Tuning an antibody against a bacterial DUF2693 protein

The target is a bacterial DUF2693 domain-containing protein: MISVNELIENLKKGVVIIEFKKIDTGEIRSMPSTLNPELVPSSSRILNISSASDTIMVWSMDKEAWRDIRVSTIIKWSIR

The starting binder is an antibody Fv: VH: QITLKESGPTLVKPTQTLTLTCTVSGFSLKGYSFNWIRQPPGKALEWLGVIYANGFKEYNAAFMSRLTITKDNSKNQVVLTMNNMDPVDTATYYCARHDGDGDDTYFDYWGQGTLVTVSS VL: DIQMTQSPSSLSASVGDRVTITCKASQDIYSDLAWYQQKPGKAPKLLIYDAKRRYTGVPDRFSGSGYGTDFTFTISSLQPEDIATYFCQQYKSSPWTFGQGTKLEIK

Co-folded model of the target and the binder:
């Protein structure tokens, strides 16, 4: 089980590589992600992310868009 | 059975505010993101905005000054409010759900749509 | 914004024909492309995602291909129930944008 709070704290600090399994394809997606405002090109409302949420919102560095990832599909994450 | 259904007025006068409600059944709003998409007669679909599972909202810049999207989890409803309607806003309005894995924003379930006509 | 240019705008074909529709993206969208079927008076129905993958319950005659900017949607053997308008949609970057559609008719 991954710690959502620890993941969110590291996303706020910089880039985190999130590995998750796509539900429909079964493929592993390795996504460079961030919640660091210095790395997000547009201003957005402050996200309300809680340990009770089924998903987390991240900025995808390679897709250049917001993504809303289901926590249950996250395999692991690492700092890069 | 998963369904989305749009409801609201079918005729709106210029300058008025449009409010449309998307009622969801067959699954919980929690864990999914909901989009509003419109189709003007004879034209391509236009994405208006999304409310994400955690309540964060993203709007198409072309409409963001006039749009509000909210949700009420207790009623399984997602609400679109669009201010200052103009005849060019005449379109069929759809609500749509995108896949819950969060990486891909294609729309797996759509409502039937509701035609909104804006005229005096 | 990523512009999607779809062609042809309309076509007529006979039952059993192979039908091909194309979409071009104004910039690289990798494989982040979906195809929809919309019958008159109905909501769009998802057929293809990830450029080539059939959504659950979609018949084998529907297929997609492409990567980057050039994408193709194919109906291998046209059936009477396939009368509809078909749209592509990119989902690489917001705003999510759609092709203008291809109206398919049976001769």
């Amino acid at each position: 089980m991954i710690s959502v709070n620890e993941l969110i704290e590291n996303l706020k600090k910089g880039v985190v590589i999130i590995e998750f399994k796509k539900i429909d394809t079964g493929e592993i997606r390795s996504m460079p992600s961030t919640l660091n405002p210095e790395l997000v090109p547009s201003s957005s409302r402050i996200l309300n992310i809680s340990s009770a949420s089924d998903t987390i919102m991240v900025w995808s560095m390679d897709k250049e868009a917001w993504r809303d990832i289901r926590v249950s599909t996250i395999i692991k994450w690492s700092i890069r | 059975q998963i369904t989305l259904k749009e409801s609201g007025p079918t005729l709106v006068k210029p300058t008025q505010t449009l409010t449309l409600t998307c009622t969801v059944s067959g699954f919980s709003l929690k864990g999914y993101s909901f989009n509003w998409i419109r189709q003007p007669p004879g034209k391509a679909l236009e994405w208006l905005g999304v409310i994400y599972a955690n309540g964060f909202k993203e709007y198409n810049a072309a409409f963001m000054s006039r749009l509000t999207i909210t949700k009420d989890n207790s009623k399984n409803q997602v609400v679109l409010t669009m201010n200052n309607m103009d005849p060019v806003d005449t379109a069929t309005y759809y609500c749509a759900r995108h896949d819950g894995d969060g990486d891909d924003t294609y729309f797996d379930y759509w409502g039937q749509g509701t035609l909104v006509t804006v005229s005096s | 914004d990523i512009q999607m240019t779809q062609s042809p705008s309309s076509l007529s074909a006979s039952v059993g024909d192979r039908v091909t529709i194309t979409c071009k993206a104004s910039q690289d969208i990798y494989s982040d492309l979906a195809w929809y079927q919309q019958k008159p008076g109905k909501a769009p129905k998802l057929l293809i995602y990830d450029a080539k993958r059939r959504y659950t319950g979609v018949p084998d005659r529907f297929s997609g291909s492409g990567y980057g900017t050039d994408f193709t949607f194919t109906i291998s053997s046209l059936q009477p129930e396939d009368i509809a308008t078909y749209f592509c949609q990119q989902y690489k970057s917001s705003p999510w944008t759609f092709g203008q559609g291809t109206k398919l008719e049976i001769k």

The site combines charged residues, including Lys22, Asp24, Glu27, Lys63, Arg67, Asp68 and Arg70, with a more hydrophobic patch around Met57 and Trp66. Target residues carry no prefix, while H: and L: mark the antibody's heavy and light chains, each numbered sequentially. All structures and binding outcomes here are predictions, with no experimental measurements behind them.

The first step flags H:D99E, in CDR-H3, as probably tighter than the starting design. H:Asp99 sits near the target's Asp24, putting two negative charges together. The longer glutamate avoids that pairing and only brushes Ile23, so relief of repulsion is the likely benefit. This variant becomes the current lead.

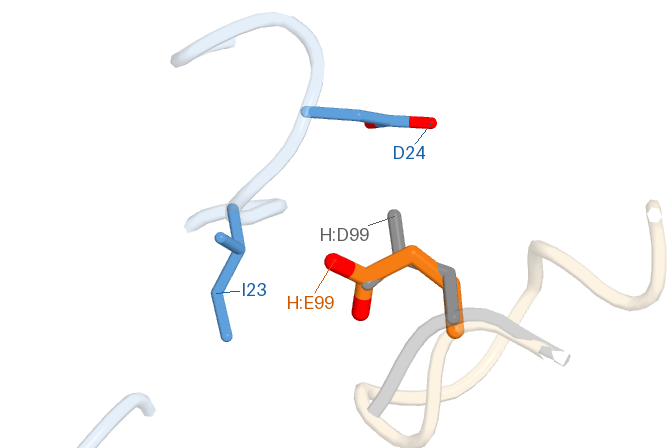
H:D99E beside Ile23 and Asp24, with the old side chain gray, the new one orange and target residues blue. In every panel, a dashed line is a polar contact in that particular model; the discussion ignores those that don't recur across predictions.

Under L:D32Q, the interface is predicted to become far weaker. L:Asp32 in CDR-L1 forms a salt bridge with Lys63, which a neutral amide cannot reproduce. The variant has no reliably modelled pose, so blaming the lost charge is an inference. The lead stands.

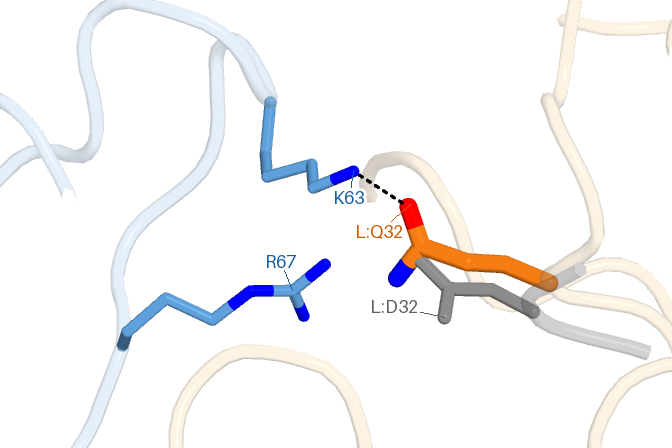
L:D32Q with target Lys63 and Arg67.

The binder with H:A53S/L:R53Y is predicted to be comparable to the current lead. In CDR-H2, serine hydrogen-bonds to Thr55, where alanine's backbone bonded to Asp68. In CDR-L2, tyrosine still rests against Thr25 but replaces arginine's salt bridge to Glu27 with a hydrogen bond. H:Asn54 also gains packing with Met57, and H:His98 a bond to Asp68. Gains and losses may cancel, and neither swap is kept.

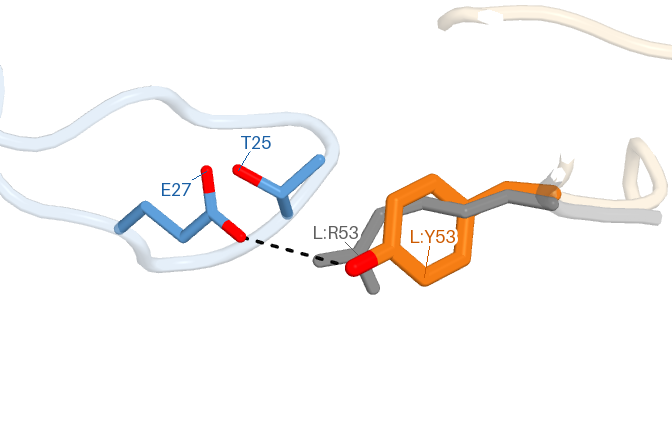
L:R53Y with target Thr25 and Glu27.

Introduced into the lead, L:K92A is a large setback for predicted binding and is dropped. L:Lys92 in CDR-L3 lies against Lys63 while its backbone bonds to Arg67. Alanine could still offer that backbone, which suggests the long side chain matters, though no dependable pose emerges to confirm it.

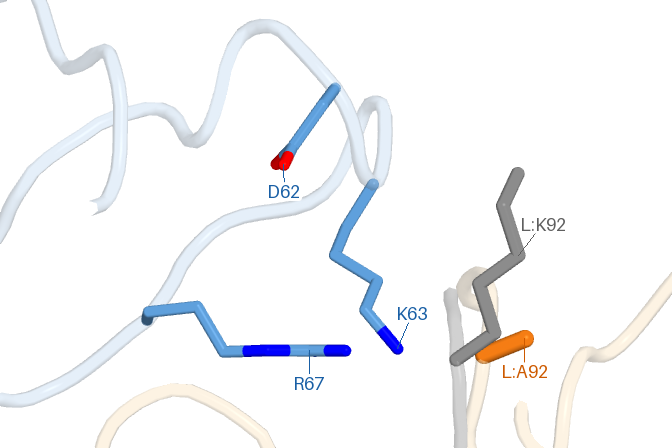
L:K92A with target Asp62, Lys63 and Arg67.

I'd call H:Y52F/H:D104Y neutral for predicted binding. Phenylalanine covers Met57 and Asp68 just as H:Tyr52 does, so the hydroxyl looks dispensable. Replacing H:Asp104 gives up a salt bridge to Lys22 but turns an unfavorable approach to Asp24 into packing. Nearby, H:Glu99 gains a bridge to Arg70 and H:Asp103 loses one to Arg67. The lead is unchanged.

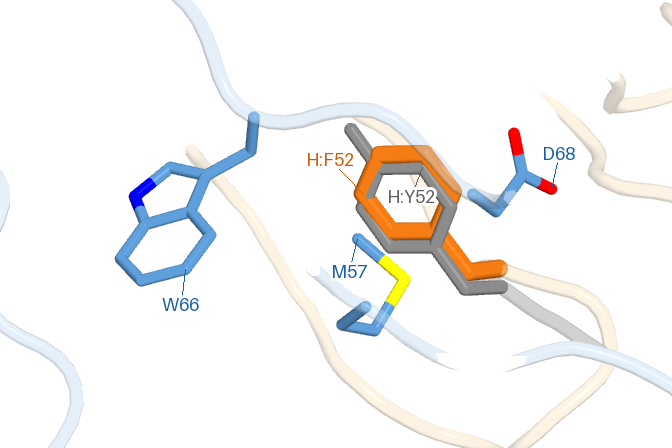
H:Y52F with target Met57, Trp66 and Asp68.

The next step flags L:R53Q as probably looser than the current lead. Arginine packs against Thr25 and pairs with Glu27, whereas the shorter, uncharged glutamine holds no lasting contact. A new backbone bond between H:Gly100 and Arg70 apparently cannot compensate, and arginine stays.

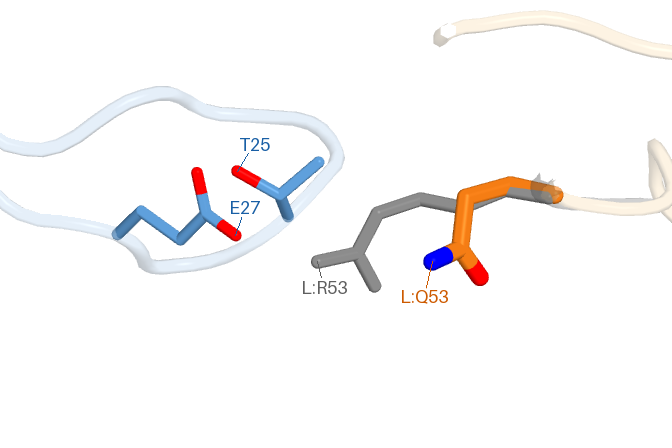
L:R53Q with target Thr25 and Glu27.

Under H:N54H, the modelled interface becomes much weaker, and the swap is discarded. H:Asn54 in CDR-H2 only grazes Thr55 and Met57. A rigid, polar ring may fit poorly there, but without a trustworthy pose the cause remains open.

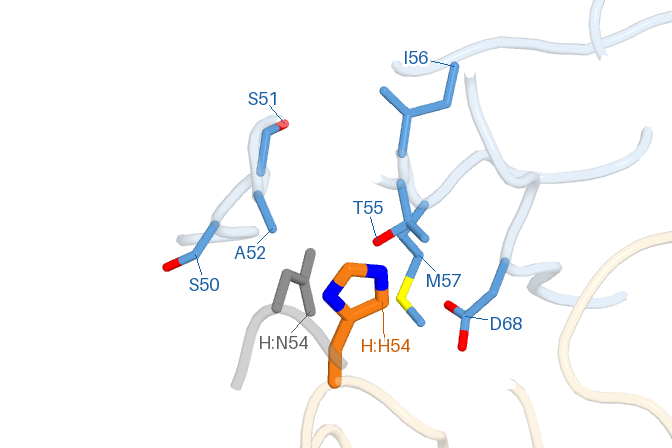
H:N54H among target residues including Thr55, Met57 and Asp68.

The binder with L:Y91K is a weaker predicted hit than the current lead. The backbone bond from this CDR-L3 position to Arg67 survives, but H:Asp103 loses its bridge to Arg67, H:Tyr106 its bond to Asp24, and L:Tyr30 its bond to the Asp62 backbone. These indirect losses seem to outweigh gains that include an H:Glu99 bridge to Arg70. Tyrosine stays.

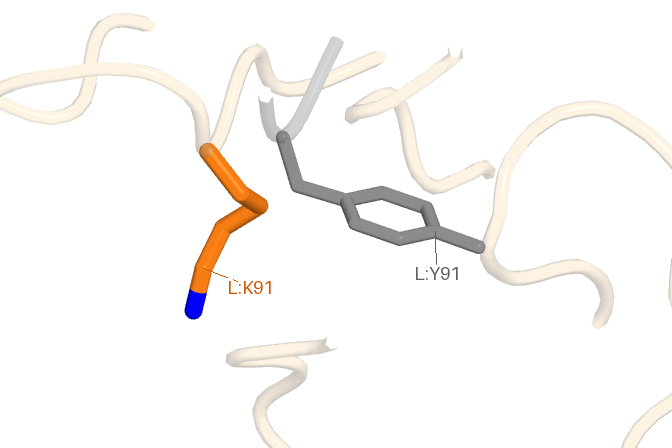
L:Y91K, with no target residue near enough to draw.

Introduced into the lead, H:E58K is a major setback for computed binding and is not kept. H:Glu58 makes only glancing contact with Trp66, which does not explain so large an effect, and the variant cannot be placed with confidence. Reversing the charge may be unwelcome near a site with so many basic residues.

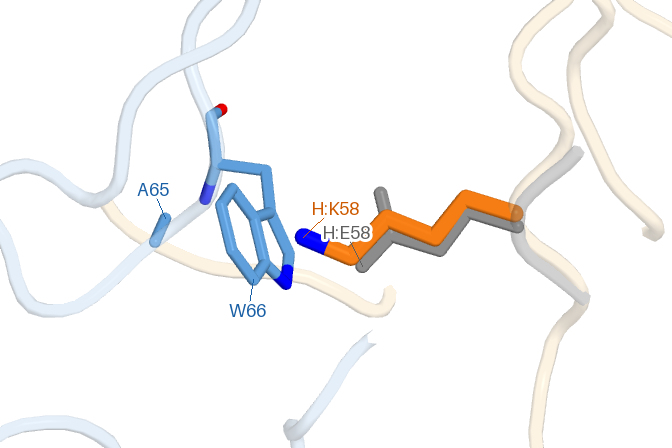
H:E58K laid onto the earlier design's pose, with target Ala65 and Trp66.

I'd call L:K92Y a predicted loser for binding. Tyrosine preserves lysine's packing with Lys63 and backbone bond to Arg67, and adds a bond to the Asp62 backbone. However, L:Tyr30 loses its own bond to that backbone, so the addition may be merely an exchange. Although H:Phe56 also gains contact with Ile49, the lead keeps lysine.

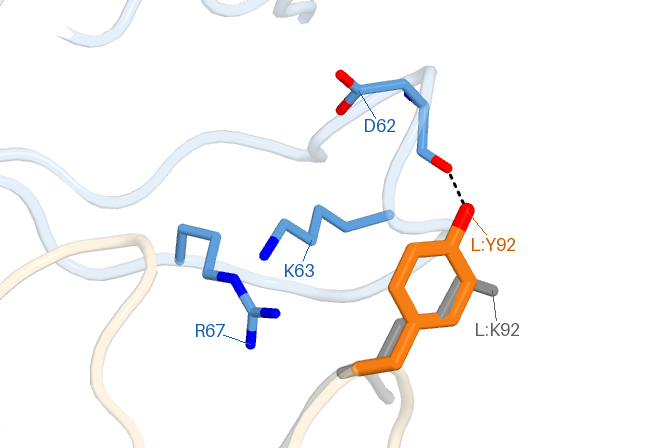
L:K92Y with target Asp62, Lys63 and Arg67.

The following step flags H:T105V as probably tighter than the current lead. H:Thr105 in CDR-H3 has no stable target contact, and valine just skims Arg67, so contacts explain little. Exchanging a hydroxyl for a methyl preserves the branched shape and may help the loop settle. The lead now carries H:D99E/H:T105V.

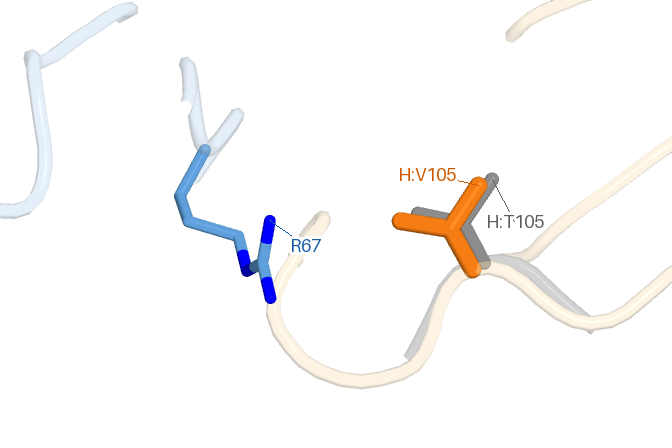
H:T105V with target Arg67.

Under L:R53H/L:W96E, the interface is expected to become far weaker. Histidine loses arginine's bridge to Glu27 and scarcely reaches Thr25. L:Trp96 lightly contacts Ala65 and Arg67, and its glutamate replacement brushes Arg67 without forming a salt bridge. Hydrogen bonds from H:Gly31, H:Asp101 and L:Tyr30 also vanish. Either swap could be responsible, and both are dropped.

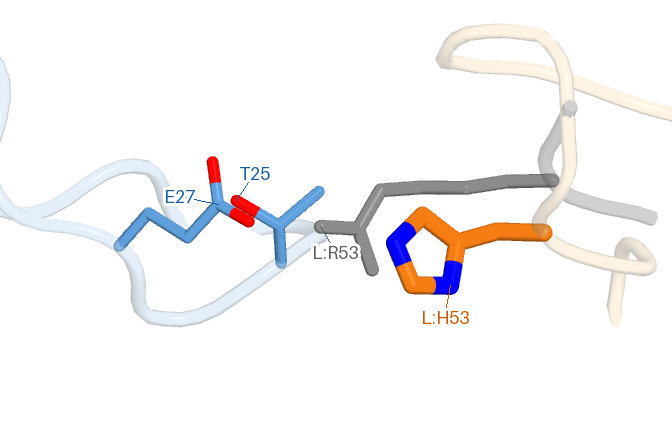
L:R53H with target Thr25 and Glu27.

The binder with H:Y32Q/L:Y91D is computed to be a weaker hit than the current lead. Glutamine loses H:Tyr32's faint contact with Arg70, while aspartate retains L:Tyr91's backbone bond to Arg67. Despite some new contacts elsewhere, H:Asp103 loses both its links to Arg67 and H:Gly31 its bond to Arg70, which may account for the decline. Both tyrosines remain.

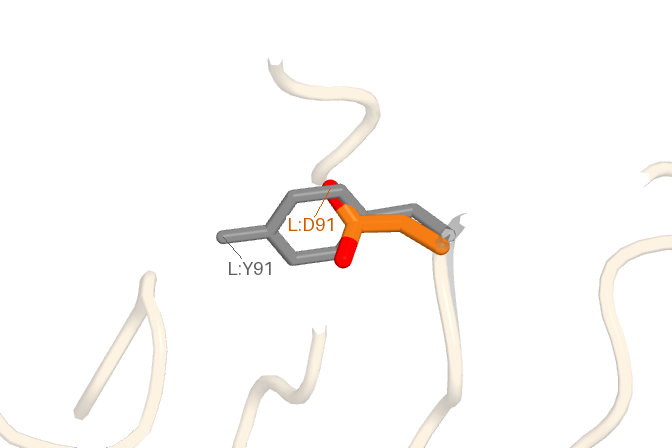
L:Y91D, with no target residue near enough to draw.

Introduced into the lead, L:K92Q is a severe setback for predicted binding. Glutamine keeps the bond to Arg67 but trades packing against Lys63 for a bond to its backbone. H:Asp101 gains packing with Lys22 yet loses its bond to Ile23, and the H:Asp103 bridge to Arg67 and L:Tyr30 bond to Asp62 disappear. Lysine stays. With small, aromatic and polar replacements all faring worse, its combination of length and charge may be what counts.

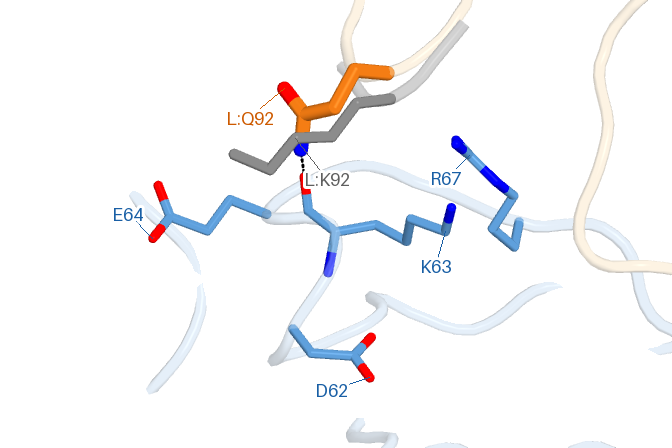
L:K92Q with target Asp62, Lys63, Glu64 and Arg67.

I'd expect H:D104R/L:Y49I to be a loser for binding. Arginine turns H:Asp104's repulsion with Asp24 into a salt bridge but sacrifices the bridge to Lys22. Isoleucine still lies against Asp24 but lacks the framework tyrosine's bond to its backbone. H:Glu99 gains a bridge to Arg70, while H:Asp103 loses its backbone bond to Arg67. Fixing one charge mismatch apparently does not cover these costs, and the lead stands.

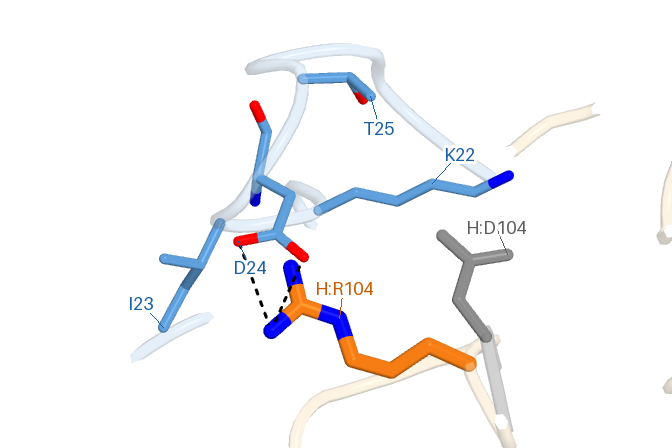
H:D104R with target Lys22, Ile23, Asp24 and Thr25.

Another step flags H:S33N/H:N54I as probably tighter than the current lead. H:Ser33 in CDR-H1 hardly reaches Asp68, whereas the longer asparagine hydrogen-bonds to it. Isoleucine converts H:Asn54's fleeting contacts into packing against Thr55 and Met57, plausibly suiting this patch better than either the amide or the earlier histidine. H:Phe56 gains packing with Ile49 and Trp66, and H:Glu99 bridges to Arg70, although H:Asp103 loses its bridge to Arg67. The credit cannot be divided between the swaps, and both join the lead.

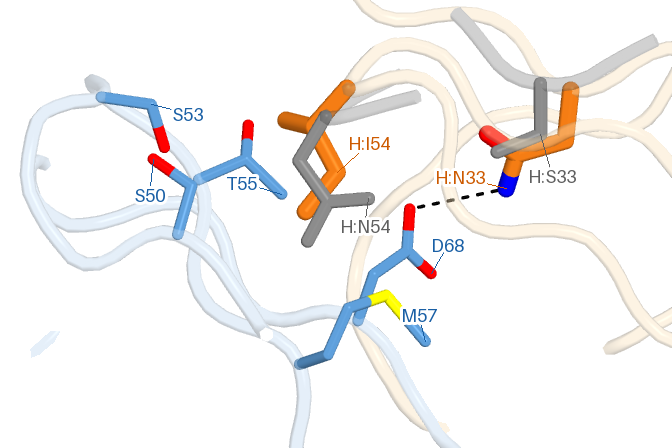
H:S33N/H:N54I with target Ser50, Ser53, Thr55, Met57 and Asp68.

Under H:E99D/L:R53N, the interface is predicted to become weaker. Aspartate keeps glutamate's salt bridge to Arg70 but no longer packs against it. Asparagine loses arginine's bridge to Glu27 and most of its contact with Thr25, and H:Phe56 slips off Ile49. Both shortened side chains may contribute, and neither is adopted.

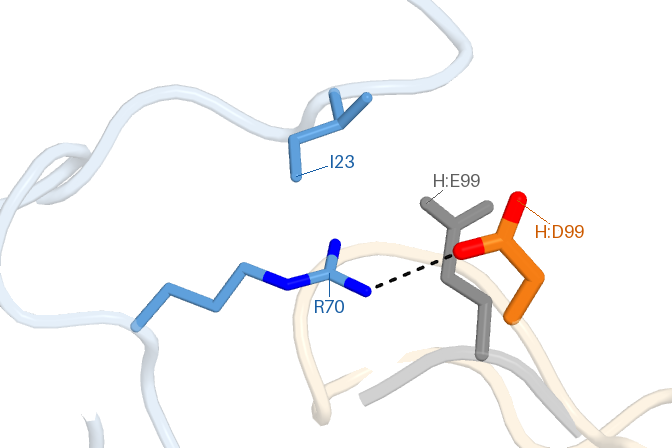
H:E99D with target Ile23 and Arg70.

The best design carries H:S33N/H:N54I/H:D99E/H:T105V, has a confidently modelled interface, and is predicted to bind far better than the start: VH: QITLKESGPTLVKPTQTLTLTCTVSGFSLKGYNFNWIRQPPGKALEWLGVIYAIGFKEYNAAFMSRLTITKDNSKNQVVLTMNNMDPVDTATYYCARHEGDGDDVYFDYWGQGTLVTVSS VL: DIQMTQSPSSLSASVGDRVTITCKASQDIYSDLAWYQQKPGKAPKLLIYDAKRRYTGVPDRFSGSGYGTDFTFTISSLQPEDIATYFCQQYKSSPWTFGQGTKLEIK

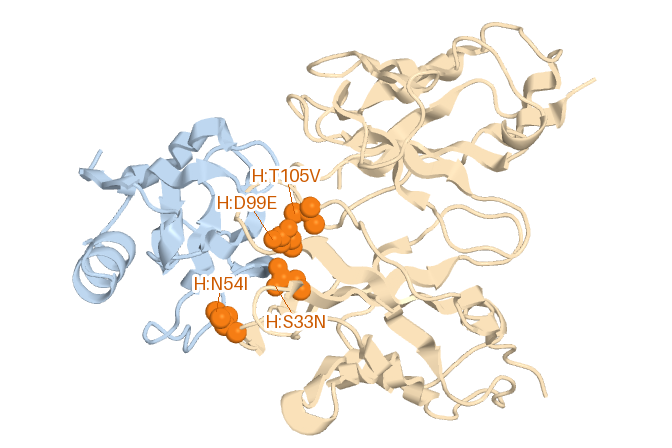
The final complex, with the target pale blue, the binder pale orange and side chains that differ from the start as orange spheres.

Against this target, the predictions favor acidic side chains placed to meet its basic ones: H:Glu99 at Arg70, H:Asp103 among Lys22, Arg29 and Lys63, and L:Asp32 at Lys63. Charge has to be matched locally, since Glu27 is best served by the long, positive L:Arg53. The patch around Met57 favors aromatic and aliphatic side chains at H:52, H:54 and H:56, alongside a hydrogen-bonding H:Asn33 for Asp68. Valine is preferred to threonine at H:105.

The predictions also favor keeping L:Tyr91 and L:Lys92, even though their hydrogen bonds to Arg67 come from the backbone. They argue against neutralizing L:Asp32, shortening L:Arg53, reversing the charge of H:Glu58 or placing histidine at H:54.